Scientist: The target is the large ribosomal subunit protein bL9 from Bacteroidota: MELILTQDVAKLGKEGEMVKVRAGYGRNFLIPQRLAVVASGSARKDFEEKIKQEGRREQKMLQEINKYVETLKSTMFKVGVKAGTSGKLFGTVTTHQLAASIKAQKNINIDRKKITIPEEVKTIGTYTANVDLHKDVSVTINFEVIAE

The starting binder is a nanobody, numbered sequentially rather than by an antibody scheme: QVQLVESGGGSVQAGGSLRLSCAASGQTFSIRQFGWFRQAPGKEREGVAALNRSTGTTYYADSVKGRFTVSLDNAKNTVYLQMNSLKPEDTALYYCAAARTISEDLNDQEAMNYWGQGTQVTVSA

Predicted structure:
Amino acid sequence: MELILTQDVAKLGKEGEMVKVRAGYGRNFLIPQRLAVVASGSARKDFEEKIKQEGRREQKMLQEINKYVETLKSTMFKVGVKAGTSGKLFGTVTTHQLAASIKAQKNINIDRKKITIPEEVKTIGTYTANVDLHKDVSVTINFEVIAE
Amino acid sequence: QVQLVESGGGSVQAGGSLRLSCAASGQTFSIRQFGWFRQAPGKEREGVAALNRSTGTTYYADSVKGRFTVSLDNAKNTVYLQMNSLKPEDTALYYCAAARTISEDLNDQEAMNYWGQGTQVTVSA
């Protein structure tokens, strides 16, 4: 039987997804526990329209991301920090600081949760970071930690 | 729409291994499940393995359990079928398939929205 999940169900799927299950599992467990509804009529139409909308949003997002990929790859971002005379930092460079610097210098909005800085930043110098813009688009950026 | 292209088929002796690949292109965001099917000469097409993209859950036919492994590289939109300890009975045309719907029935071909052209696997005794 075809159902649309109204909540996440472990090993089966996430809220809003369409599943085909054995009739006993659907009628005696999923539906009575309000984990799913029958995939018929308007519920099926809503699911199909949601898939189309997700596709259009995904394509638009990829188009926007591709506009910024070249800029991200070619820019040496500057991150200003407080450092001692030896070049050691009074703290560390966080993904939040890097995201803010990218916004300030090139007006590109990056979710800091999508940034990974593989090297521990303890001194002034040049570093790289990995930015996951989309599951199909990832870029390595360069940044320079400088004394303010 | 979605296009699926299989590769990695070929001939191998019994006990050998092959790795099949299925590259997905187009509007791949809509895919919720990948499946591998096979059709031996004179037999009905049967489900071999499936991967639920939403949960990462994998399913296998009893005849291939422990020998075959399905996996997905989301960055490349490519699903793989690693086939180990191959037997002559595994000789078939192998198809990649994808669906917008998650099905618990490994053999539910009607649940599949997109199909590849198939890649031949031949296992010699």
């Amino acid at each position: 039987m075809e159902l649309i999940l109204t909540q996440d169900v472990a090993k089966l799927g996430k809220e809003g997804e369409m599943v085909k299950v054995r009739a006993g599992y659907g009628r005696n467990f999923l539906i009575p526990q309000r984990l799913a509804v029958v995939a018929s009529g308007s519920a099926r139409k809503d699911f199909e329209e949601k898939i189309k909308q997700e596709g259009r949003r995904e394509q638009k997002m990829l188009q926007e991301i591709n506009k910024y990929v070249e800029t991200l790859k070619s820019t040496m971002f500057k991150v200003g920090v407080k450092a001692g005379t030896s070049g050691k930092l009074f703290g560390t460079v966080t993904t939040h600081q890097l995201a803010a610097s990218i916004k300030a210098q090139k007006n590109i909005n990056i979710d800091r949760k999508k940034i990974t800085i593989p090297e521990e930043v303890k001194t002034i110098g040049t570093y790289t970071a990995n930015v996951d813009l989309h599951k199909d688009v990832s870029v390595t950026i360069n940044f320079e930690v400088i004394a303010e | 729409q979605v296009q699926l292209v299989e590769s990695g088929g070929g001939s191998v002796q019994a006990g050998g291994s092959l790795r099949l690949s299925c590259a997905a292109s187009g509007q791949t965001f809509s895919i919720r499940q990948f499946g591998w099917f096979r059709q031996a000469p004179g037999k009905e097409r049967e489900g071999v393995a499936a991967l639920n993209r939403s949960t990462g859950t994998t399913y296998y036919a009893d005849s291939v359990k422990g020998r075959f492994t399905v996996s997905l590289d989301n960055a490349k939109n490519t699903v793989y079928l690693q086939m180990n300890s191959l037997k002559p009975e595994d000789t078939a045309l192998y198809y990649c398939a994808a669906a917008r719907t998650i099905s618990e029935d490994l053999n539910d071909q009607e649940a599949m929205n997109y199909w590849g052209q198939g890649t031949q696997v031949t296992v010699s005794a």

Where does it sit?

Colleague: Its CDR3 runs along the target strand from E17 to V21, pairing backbones with M18 and K20. CDR2 meets the target loop from K11 to K14, and CDR1 reaches the helix carrying I51, E54 and E58. All the structures and binding effects here come from calculation, not experiment. Each step is compared with the reference, the best design up to that point.

Scientist: Take T57I, in CDR2, where the threonine only grazes the target's K11. Does binding survive intact?

Colleague: Yes, it is predicted to stay about the same. Isoleucine packs against K11, whose side chain has a hydrocarbon stretch, but that contact apparently adds little. The reference keeps T57.

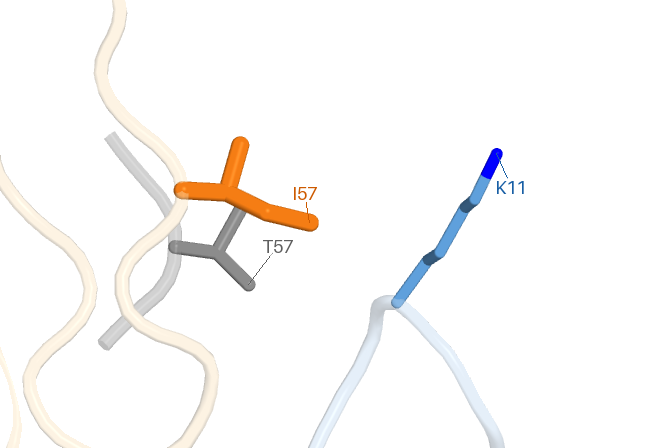
T57I beside the target's K11, with the old side chain in gray, the new one in orange and target residues in blue. Only one of the repeated predictions is pictured each time, with dashes for its possible hydrogen bonds; the text counts only contacts that most of the models share.

Scientist: In CDR1, S30 lightly brushes the target's I51. Is S30Y a favourable change?

Colleague: The prediction is neutral. The tyrosine rests on I51, while the binder's T101 loses its packing on the target's V19. Gain and loss may cancel, and S30 stays.

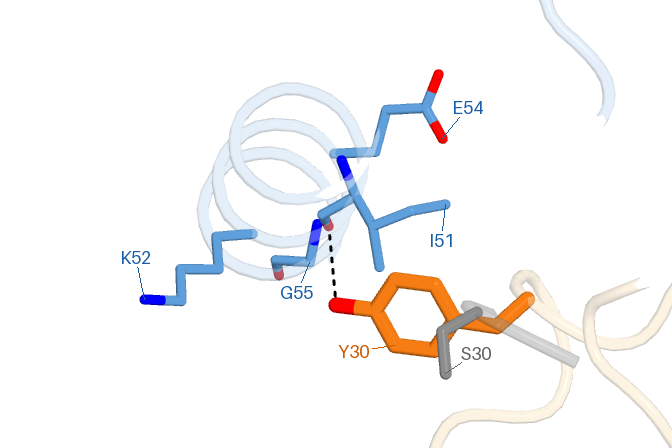
S30Y with the target's I51, K52, E54 and G55.

Scientist: R32 in CDR1 packs on the target's E17 and forms a salt bridge with it, while R53 in CDR2 lies near the target's like-charged K135. What would you anticipate from R32D/R53A?

Colleague: A decline in predicted binding, with no reliable pose to inspect. An aspartate facing E17 would turn attraction into repulsion, perhaps outweighing any relief near K135, but this step cannot separate the mutations. Neither is kept.

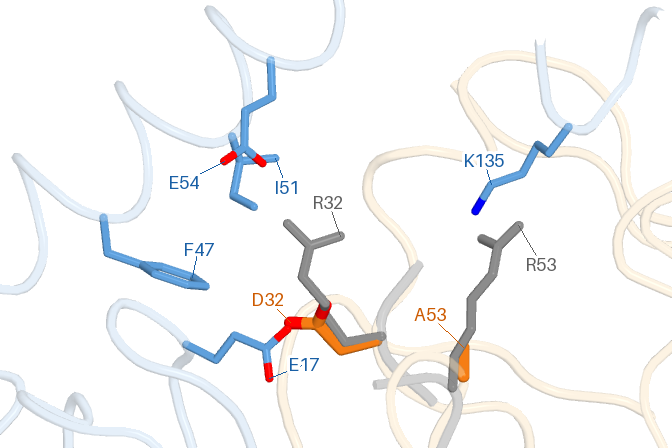
R32D/R53A laid onto the earlier design's pose, with the target's E17, F47, I51, E54 and K135.

Scientist: D108 in CDR3 forms a salt bridge with the target's K20. Does binding hold up with D108E?

Colleague: It is predicted to hold at about the same level. Glutamate preserves the charge, which may be enough, but the pose is too uncertain to say whether the bridge persists. D108 remains.

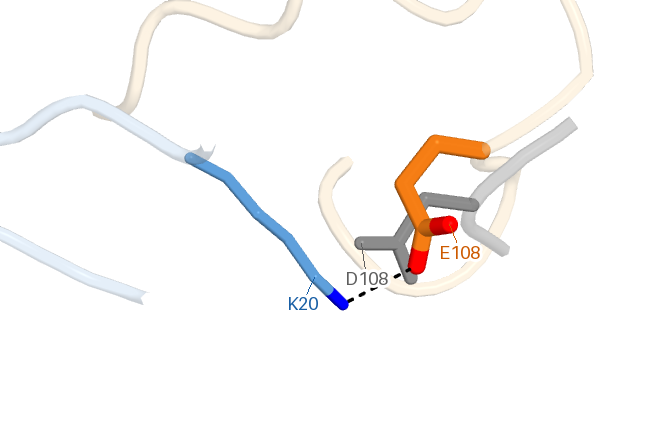
D108E beside the target's K20.

Scientist: N52 in CDR2 hydrogen-bonds to the backbone of the target's L12. Would you call N52I favourable?

Colleague: Yes, the predictions favour it, and it enters the reference. Isoleucine gives up the hydrogen bond and packs on L12 instead. The binder's S54, T57 and I102 gain packing on the target's K14, K11 and E17, respectively, while its T55 loses K11 and its T101 loses V19. A nonpolar side chain probably suits the leucine and lets CDR2 settle differently against the loop.

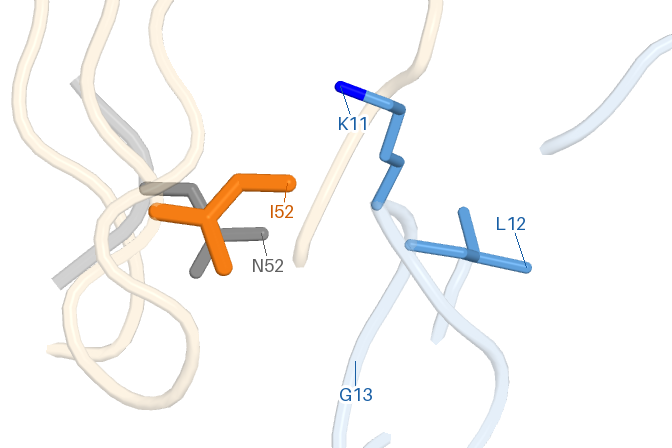
N52I with the target's K11, L12 and G13.

Scientist: E104 in CDR3 pairs its backbone with the target's K20, packs on V21 and hydrogen-bonds to the backbone of R22. What would you expect from E104W?

Colleague: Weaker predicted binding, so E104 stays. No dependable pose emerges. Tryptophan cannot accept a hydrogen bond as a carboxylate does, and its bulk might disturb the strand pairing, but both explanations are conjecture.

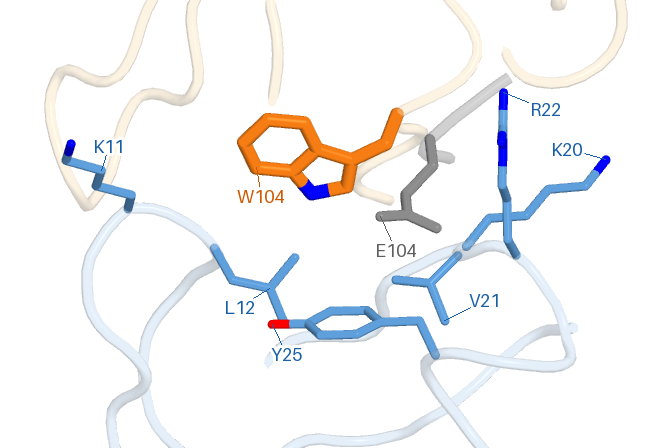
E104W with the target's K11, L12, K20, V21, R22 and Y25.

Scientist: Also in CDR3, T101 packs on the target's M18. Does binding come through T101I intact?

Colleague: Yes, and it is predicted to improve, so I101 joins the reference. It packs on the same M18, so the contacts alone don't explain the gain. Plausibly, isoleucine keeps threonine's strand-friendly branching while offering the methionine more hydrocarbon and no hydroxyl to bury.

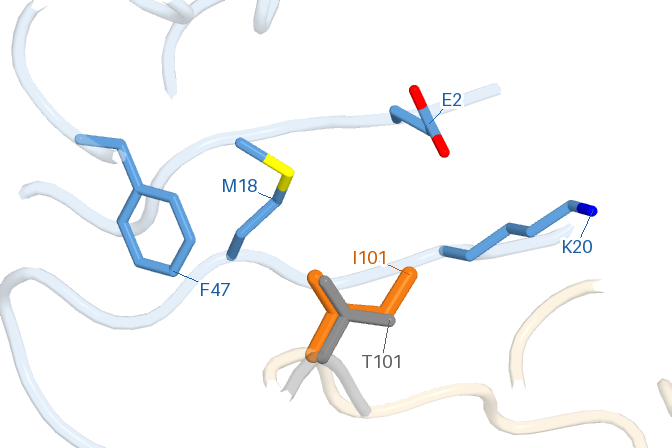
T101I with the target's E2, M18, K20 and F47.

Scientist: T55 in CDR2 now rests on the target's G13. Does T55V help or harm?

Colleague: It helps predicted binding and is carried forward. Valine packs on the target's K11 and K14 as well as G13, and the binder's T57 takes over from its Y59 in hydrogen-bonding to the K11 backbone. Threonine and valine have nearly the same shape, so trading hydroxyl for methyl likely gives a better partner for the loop's nonpolar parts.

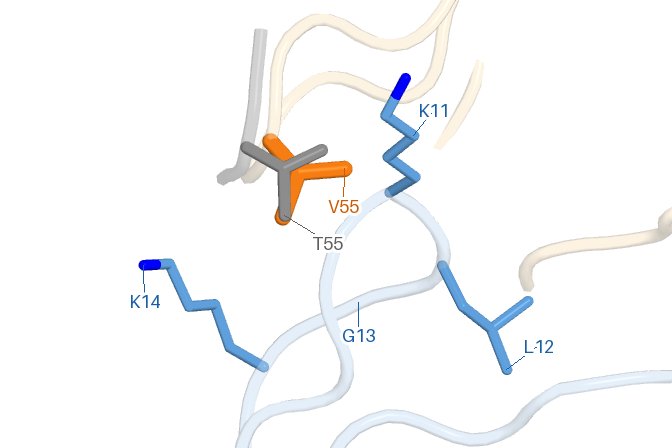
T55V with the target's K11, L12, G13 and K14.

Scientist: F29 in CDR1 packs on the target's E54, G55 and E58, and R100 in CDR3 just skims its F47 and I51. If you tried F29Y/R100Y, what would you anticipate?

Colleague: An improvement in computed binding, and both enter the reference. Y29 packs on E54 and Y100 on I51. The binder's backbone at T28 and Y29 now hydrogen-bonds to E58, and its S30 packs on I51 and hydrogen-bonds to E54. An aromatic ring may cover I51 better than arginine does, and CDR1 seems better seated on the helix, but neither mutation can be credited alone.

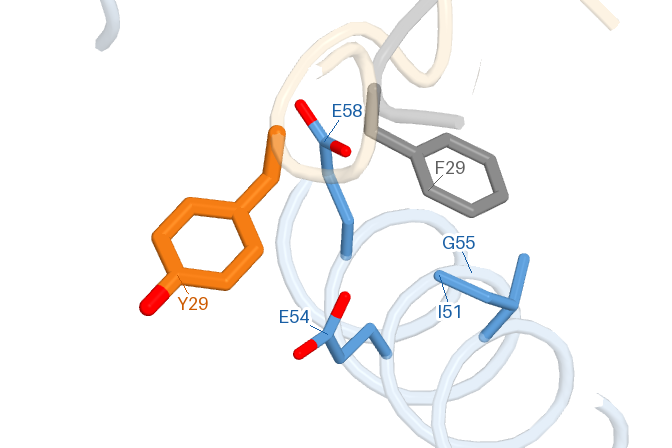
F29Y with the target's I51, E54, G55 and E58.

Scientist: R53 still sits near the target's K135. I102 in CDR3 packs on the target's E17 and V19 and pairs its backbone with M18 and K20. Does binding survive R53N/I102G?

Colleague: No, it is predicted to weaken sharply, and both are dropped. N53 has no consistent target contact, and G102 keeps the backbone bonds but loses the packing. CDR1 loses its hydrogen bonds to the target's E58 and E54, despite a few new contacts in CDR1 and CDR2. Glycine may leave a hollow and loosen the strand, although R53N could share the blame.

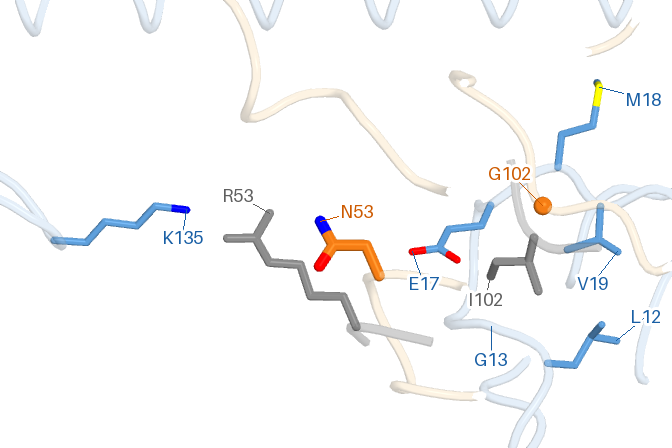
R53N/I102G with the target's L12, G13, E17, M18, V19 and K135.

Scientist: Is I102L alone favourable, at that same position against the target's E17 and V19?

Colleague: No, the prediction is unfavourable, and I102 stays. Leucine keeps the same packing partners and backbone bonds, so the local contacts don't explain it. Farther off, CDR1 loses its hydrogen bonds to the target's E58 and its packing on E54, and packs on R56, E58 and L62 instead. Isoleucine's branching next to the backbone, which leucine and glycine both lack, may suit this strand.

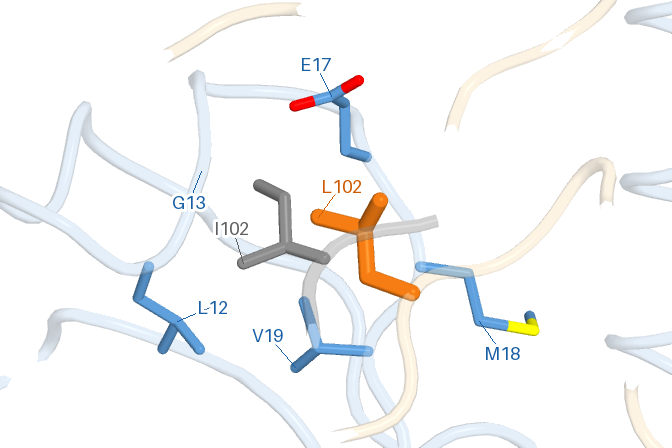
I102L with the target's L12, G13, E17, M18 and V19.

Scientist: S54 in CDR2 packs on the target's K14 and hydrogen-bonds to its E17. What outcome would you expect for S54E?

Colleague: A large decline in predicted binding, with no trustworthy pose. The nearby lysine might seem to invite an acid, but glutamate would probably lose the hydrogen bond and push a bigger, negative side chain toward E17. The reference keeps S54.

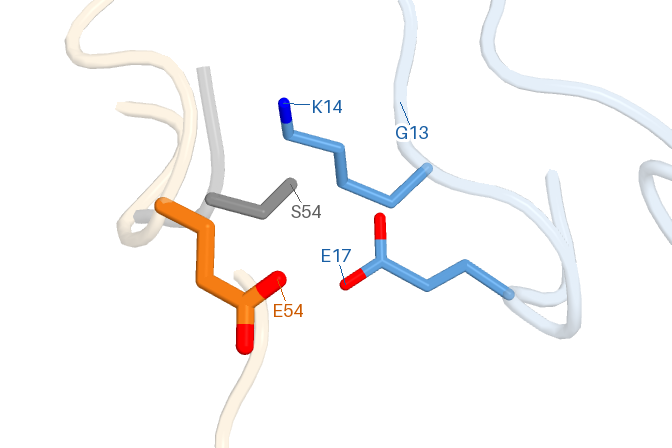
S54E laid onto the earlier design's pose, with the target's G13, K14 and E17.

Scientist: S30 packs on the target's I51 and hydrogen-bonds to E54, while I52 packs on the target's L12. Does binding withstand S30R/I52V?

Colleague: Yes, it is predicted to be essentially unchanged. R30 packs along I51, E54 and G55 without the serine's hydrogen bond, and the shorter V52 hardly reaches L12. The binder's E104 picks up packing on L12 but loses its bond to the target's R22 backbone. The mutations may offset each other or each matter little, and neither is kept.

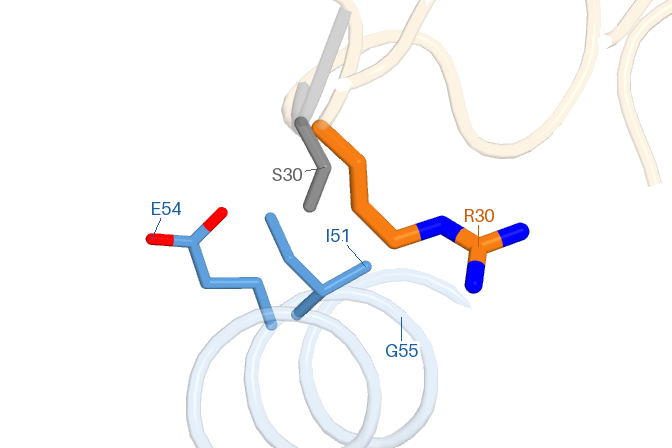
S30R with the target's I51, E54 and G55.

Scientist: Q27 in CDR1 packs on and hydrogen-bonds to the target's Q59. Is Q27E a change for the better?

Colleague: It is computed to be neutral, so Q27 stays. The pose shifts, and E27 packs on the target's R56 and forms a salt bridge with it. The binder's G26 backbone bonds to Q59, and its Y29 moves from E54 to G55 and E58, but CDR1's backbone bonds to E58 are lost. The new bridge seems only to replace what is given up.

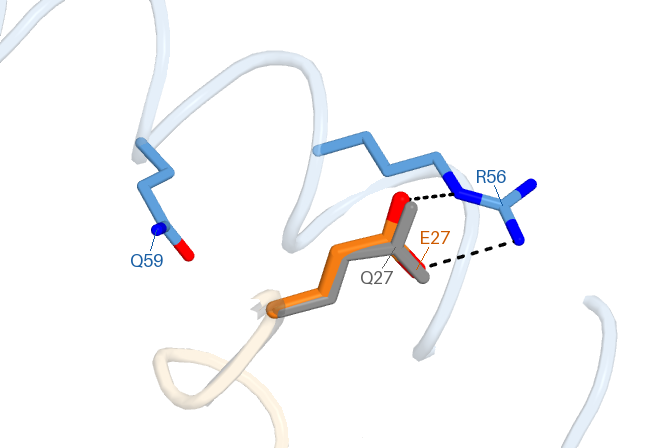
Q27E with the target's R56 and Q59, the old binder laid onto the new pose.

Scientist: R32 packs on the target's E17 and now forms salt bridges with both E17 and E54, though it lies near the like-charged K50. What would you anticipate from R32E?

Colleague: A steep fall in predicted binding, and no reliable pose, so R32 stays. An acid between two target glutamates would likely be repelled more than K50 could make up for. That fits the decline with R32D/R53A, and here position 32 changes alone.

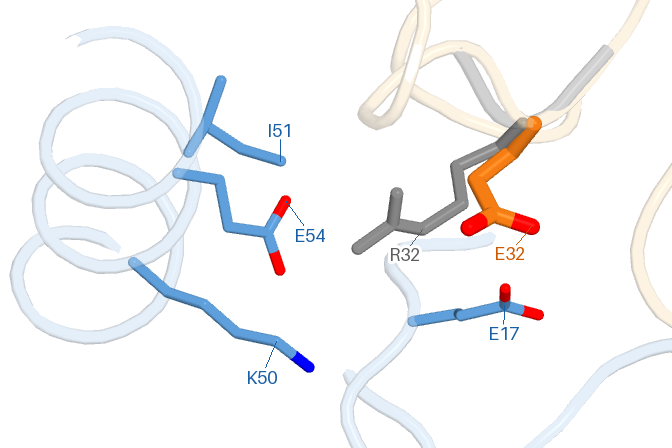
R32E laid onto the earlier design's pose, with the target's E17, K50, I51 and E54.

Scientist: Which design comes out best overall?

Colleague: The one carrying F29Y/N52I/T55V/R100Y/T101I: QVQLVESGGGSVQAGGSLRLSCAASGQTYSIRQFGWFRQAPGKEREGVAALIRSVGTTYYADSVKGRFTVSLDNAKNTVYLQMNSLKPEDTALYYCAAAYIISEDLNDQEAMNYWGQGTQVTVSA

Its predicted binding is far better than the starting design's, though confidence in the modelled interface is only moderate.

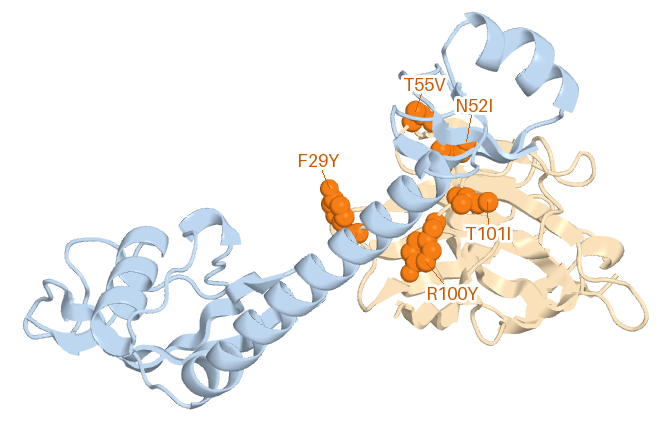
The whole final complex, with the target in pale blue, the binder in pale orange and the side chains that differ from the start as orange spheres.

Scientist: What does this target want from a binder?

Colleague: The predictions favour a CDR3 that pairs with the target's strand at M18 and K20, with branched nonpolar side chains: I101 against M18 and F47, and I102 against E17 and V19. The binder's E104 bonds to the target's R22 backbone, and its acidic D108 meets K20. In CDR2, they favour nonpolar I52 and V55 against the target's K11 to K14 loop. Along the helix, they favour the binder's Y29 and Y100 as a pair, against E54 and I51.

They also favour a positive R32 between the target's E17 and E54, and a small hydrogen-bond donor, S54, beside E17. They argue against acids at binder positions 32 and 54, tryptophan at 104, and leucine or probably glycine at 102. New contacts from binder positions 27, 30 and 57 bring no clear predicted gain, so an added contact is not by itself a reason to keep a mutation.